# Substitutions in a minibinder against a nucleotidyltransferase domain protein

The starting design was a 65-residue, four-helix minibinder directed at a nucleotidyltransferase domain-containing protein from a Deltaproteobacteria bacterium. All structures and effects described here were computed, with predicted interfaces scored and nothing measured.

Target sequence: MESALLRTRLARALEAHGDVELALLFGSRARGDAGPSSDIDVAVIGRSIDAIGLAIELTDAIGIPVDVVDLSGDPPLALLLAVLHDGIKINEGRPGAYGRFLARSLMVLETDLPAHRAMQRAFIRRVAARGLSGGR

Starting binder: MNLYDQFKSLSPEERRELREMMEDDPEKFIAELEKLAEEYAESNPLLAAVVRDFVLVFRELLEEQ

A model of the two together, with the target as the first chain:
Amino acid sequence: MESALLRTRLARALEAHGDVELALLFGSRARGDAGPSSDIDVAVIGRSIDAIGLAIELTDAIGIPVDVVDLSGDPPLALLLAVLHDGIKINEGRPGAYGRFLARSLMVLETDLPAHRAMQRAFIRRVAARGLSGGR
Amino acid sequence: MNLYDQFKSLSPEERRELREMMEDDPEKFIAELEKLAEEYAESNPLLAAVVRDFVLVFRELLEEQ
């Protein structure tokens, strides 16, 4: 099944799921390097997501195994990066959900990364050094 | 299709929300992202790639103003 048709069928199956505010196709099917028997990887954001139940429903609708990962809380960094890099929007059950996903993802990258914290510490040290020199 | 390509489909409201992240100093915000991408280029190439796509997004948002 071609990626565009797959996304259209997934979007239609998701229309009945008001709890899903955003869905993205990712992984090998989004990259275009999937074989015929590859699983379908779907990332979702929403309220009170039942990822297992949703995977069952999407699998039934598509006829190919669908794996659902929930990004709503605090997803592992590697998973977040994979979805940001390869993810293709399927469904936006709530207007603006994709933009909010981008904004929140960037905030995670800026605030929670060890290198970002190191940059913050270096900036603080430079300010302190100027204050000590200027403090006179 | 990557993050920057999908940026083109964002609504005006979504663009506004992202633009607000730059606050009062867009040049500094973008420079810090570029620095982050450079810092991780060797150790986490995927993270660096994602951050570089964000740089492209924010440069486009700045040009729209």

The binder lay across a largely hydrophobic, helical surface. Its L3, L18, M21, F29, F54 and F58 gathered around target L102, A103 and L106, while its L46, L47 and V50 covered the area around target L81 and H85. Near the N-terminus, binder Q6 hydrogen-bonded to the backbone of target G87 and K89. Each candidate was made from the working design, the best so far, and compared with it.

## E32D

Binder E32, in helix 3, had no steady contact with the target. Shortening it to aspartate raised computed binding, and this candidate became the working design. D32 made no steady contact either, so the contacts did not explain the gain.

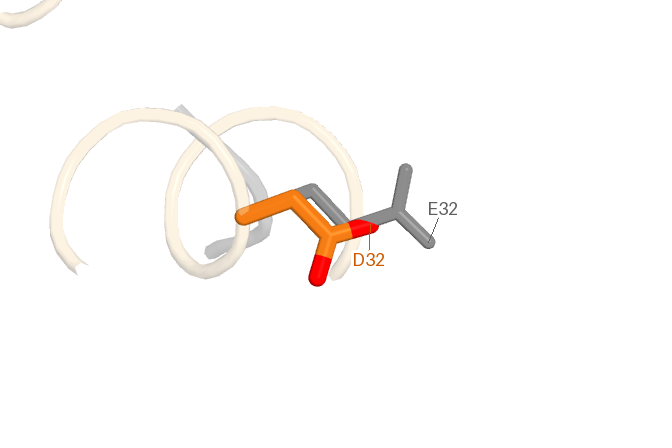
E32D, with no target residue near enough to draw; close-ups show old side chains in gray, new ones in orange and target residues in blue. Dashes in these pictures mark polar contacts in a single prediction; the discussion ignores those that don't recur across predictions.

## L10M

Binder L10, in the loop after helix 1, rested against target Y98. Methionine here was inferior by the score. It touched target L102 instead, and its longer, more flexible chain may have fitted this spot less well.

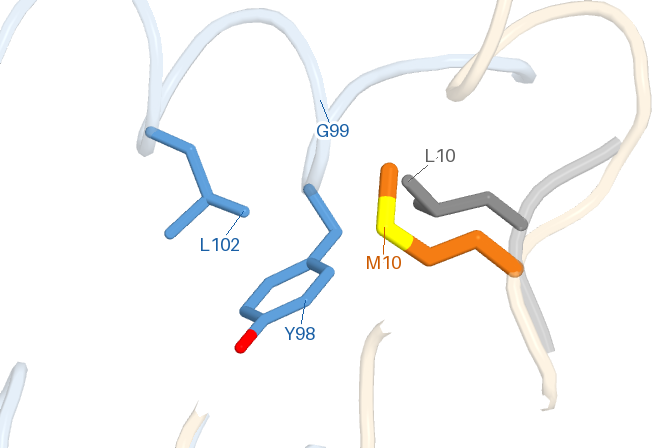
L10M with target Y98, G99 and L102.

## M1P+L3I+E14D

Binder M1 touched target I88, and binder L3 touched target L102. Binder E14 lay against target G96 and G99, hydrogen-bonding to the G99 backbone close to the like-charged E92. Computed binding went down with the three substitutions. P1 and I3 kept the old partners, while D14 retained the hydrogen bond and exchanged G96 for Y98. No single cause stood out.

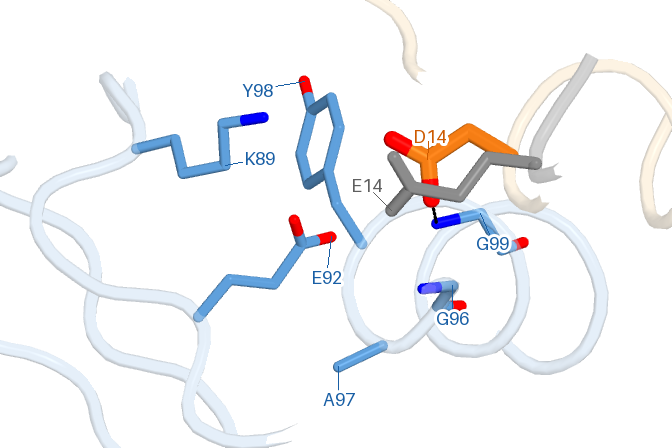
E14D with target K89, E92 and G96 to G99, the old binder laid onto the new pose.

## N2A+Y4A+E39S

Binder N2 grazed target H85, binder Y4 had no steady partner, and binder E39 formed a salt bridge with target R117. The candidate scored below the working design. A2 reached target D86, but the salt bridge disappeared, as did binder M1's contact with target I88. Either loss could have contributed.

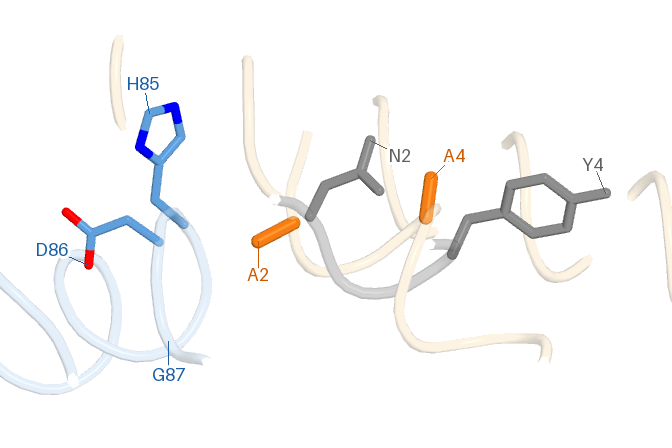
N2A and Y4A with target H85, D86 and G87.

## K35Q

In the working design, binder K35 of helix 3 had no steady hold on the target. Glutamine left computed binding about level and was not kept. It too lacked a partner, which suggested that the charge here mattered little.

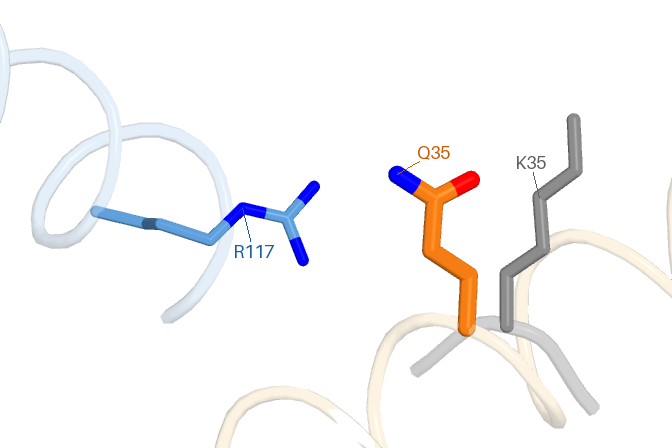
K35Q with target R117.

## Q6E+F29E+E39K

Binder Q6 supplied hydrogen bonds to the target's G87 and K89 backbone, F29 leaned on target L106, and E39 paired with target R117. Computed binding fell sharply. Both hydrogen bonds and the salt bridge were lost, and E29 left L106 and sat near the like-charged target E110. Trading an aromatic contact for charge repulsion was probably costly, though the three effects could not be separated.

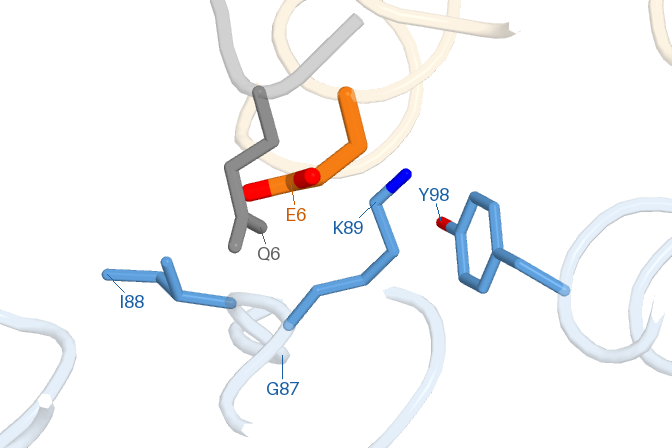
Q6E with target G87, I88, K89 and Y98.

## M1Y+N2Q+Y40D

Binder M1 contacted target I88, N2 brushed target H85, and Y40 lay against target L113. This combination proved inferior by the score. Q2 spread over target H85, D86 and I88, but Y1 found no steady partner and D40 only skimmed target R117. The lost hydrophobic contacts may have outweighed the new ones.

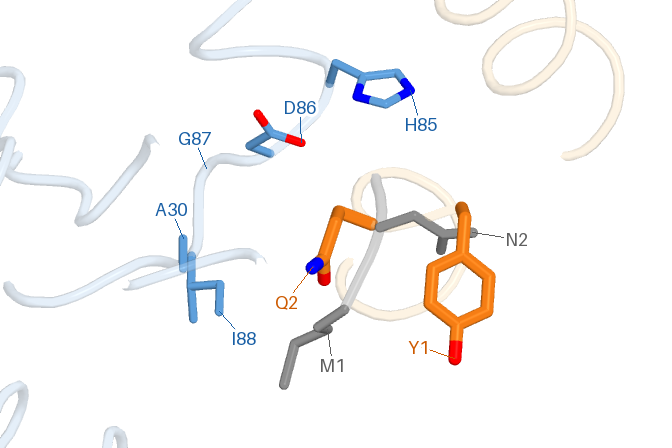
N2Q and M1Y with target A30 and H85 to I88.

## E17G

Binder E17, in helix 2, made only a glancing contact with target R100. With glycine, computed binding was essentially unchanged, and the working design stayed. The contact vanished, so it had apparently contributed little in this pose.

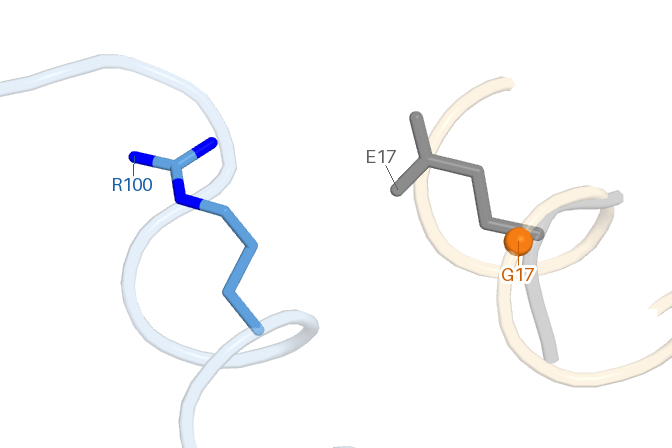
E17G with target R100.

## L10T

Threonine was next tried in place of binder L10, the residue against target Y98. The score hardly moved, and leucine was retained. T10 only just reached Y98, suggesting that close packing there was dispensable. Methionine's earlier penalty therefore more likely reflected its own fit than the loss of that contact.

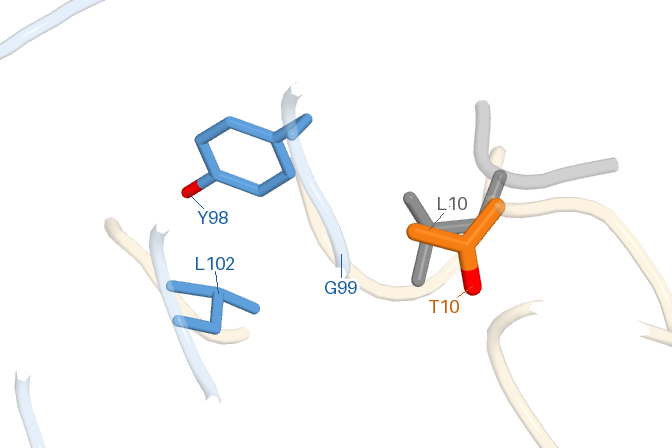
L10T with target Y98, G99 and L102.

## M1P+S11T+E14D

Binder M1 sat on target I88, S11 had no steady partner, and E14 hydrogen-bonded to the backbone of target G99. Computed binding went up, and all three substitutions joined E32D in the working design.

P1 now touched target A30 and R31 as well as I88, and T11 brushed target K89 and E92. D14 hydrogen-bonded to the backbone of both Y98 and G99, a role that suits a short carboxylate near the start of a helix. The backbone of binder S9 bonded to target K89 and binder E13 met target P95, while binder Q6 gave up its hydrogen bonds.

M1P and E14D had scored poorly alongside L3I. The difference thus pointed to harm from L3I, help from S11T, or both.

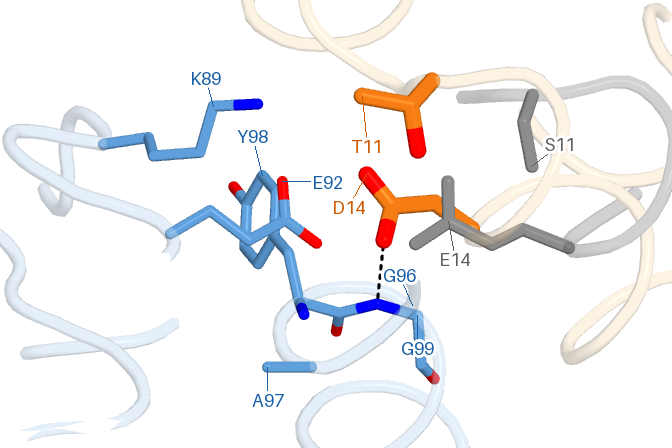
E14D and S11T with target K89, E92 and G96 to G99.

## F54I

Binder F54, in helix 4, spanned target L102 and L106. Isoleucine sent computed binding far down. It reached only L106, and the contacts of binder S9 and E13 were also lost. A smaller, branched side chain probably could not fill the space between the two leucines.

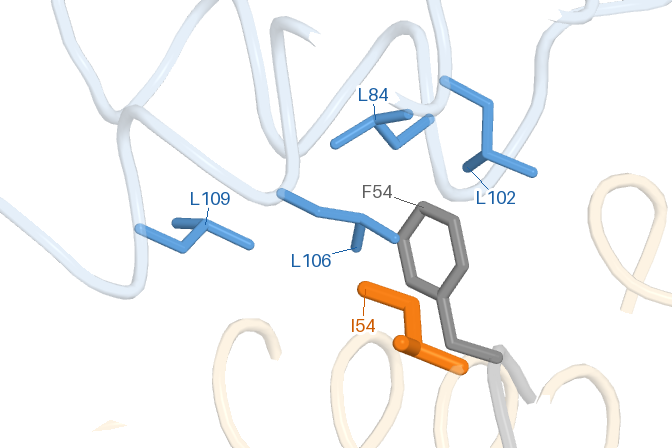
F54I with target L84, L102, L106 and L109.

## S9E+D14Y+L33I

Binder S9 bonded through its backbone to target K89, D14 held the backbone of target Y98 and G99, and L33 touched target L106 and E110. The candidate was far inferior by the score. It could not be placed on the target with confidence, so its contacts were unknown. Replacing the compact aspartate with a bulky ring was one plausible cause.

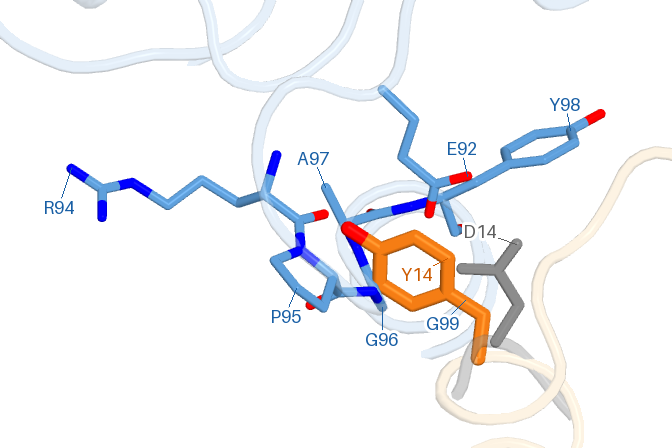
D14Y with target E92 and R94 to G99, the variant laid onto the earlier design's pose.

## L18R

Binder L18, in helix 2, nestled against target L102 and A103. Arginine brought a large drop in computed binding. It hydrogen-bonded to the backbone of target G99 but left L102, and binder D14 lost its bond to target Y98. The new polar contact seemingly could not repay the cost of putting a charge on this hydrophobic patch.

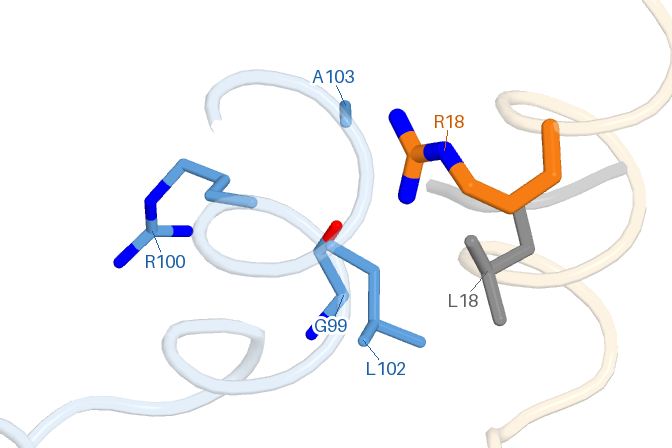
L18R with target G99, R100, L102 and A103.

## S9D+L33K+Y40L

Binder S9 was bonded to target K89, L33 lay on target L106 and E110, and Y40 lay on target L113 and R117. Computed binding went down steeply. D9 lost the hydrogen bond, L40 moved to target H116, and K33 formed a salt bridge with E110 but left L106. Giving up L106 may have mattered, though no substitution was tested alone.

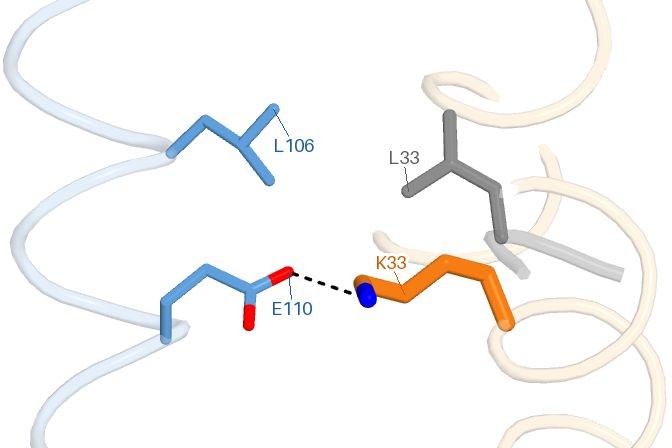
L33K with target L106 and E110.

## F58I

Binder F58, in helix 4, pressed against target L106. By the score, isoleucine was much inferior. It scarcely reached L106, which suggested that, as at position 54, a hydrophobic side chain also needed enough size and reach.

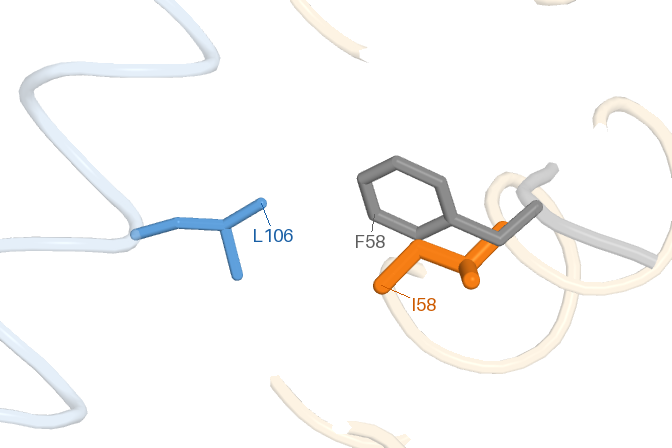
F58I with target L106.

## Y40R

Binder Y40, in helix 3, contacted target L113 and R117. Arginine made no clear difference to computed binding, and tyrosine stayed. R40 lightly touched target L113 and P114, so the ring appeared dispensable. This also cautioned against blaming position 40 for the earlier combinations that changed it.

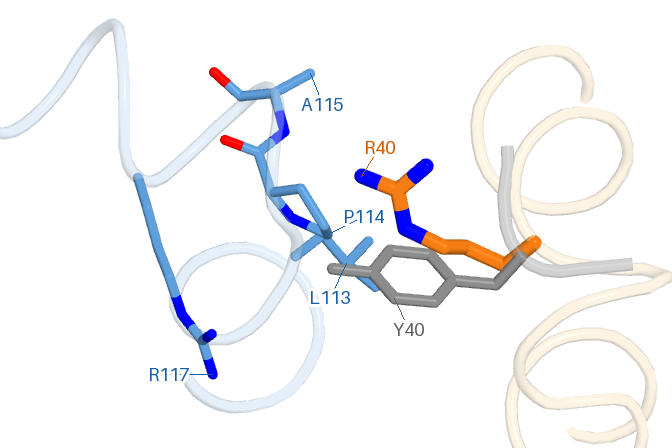
Y40R with target L113, P114, A115 and R117.

## The resulting design

The best design carried M1P+S11T+E14D+E32D. It was far superior to the start by the score, and its interface was predicted with confidence.

Final binder: PNLYDQFKSLTPEDRRELREMMEDDPEKFIADLEKLAEEYAESNPLLAAVVRDFVLVFRELLEEQ

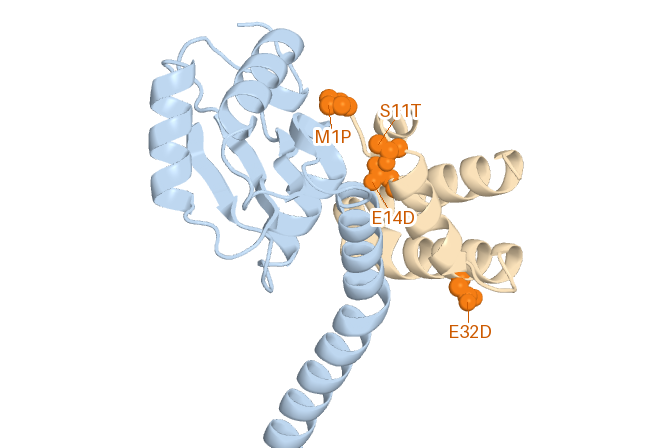
The final complex, with the target in pale blue, the binder in pale orange and the side chains that differ from the start as orange spheres.

## What the predictions favor

The predictions favored a well-filled hydrophobic center over target L102, A103 and L106. That meant leucine at binder position 18 and phenylalanine at 54 and 58. Arginine at 18, or isoleucine at either aromatic position, sharply lowered computed binding. Binder L46, L47 and V50 covered the neighboring patch around target L81 but were never varied.

At the edge, the favored design combined P1, T11 and D14, with the aspartate holding the backbone of target Y98 and G99. These were supported only as a group, while D32 helped for no visible reason. Binder positions 10, 17, 35 and 40 each tolerated a substitution, although methionine at 10 was disfavored.

The predictions argued against shrinking the central aromatics or trading hydrophobic packing for charge, even when that added a hydrogen bond or salt bridge.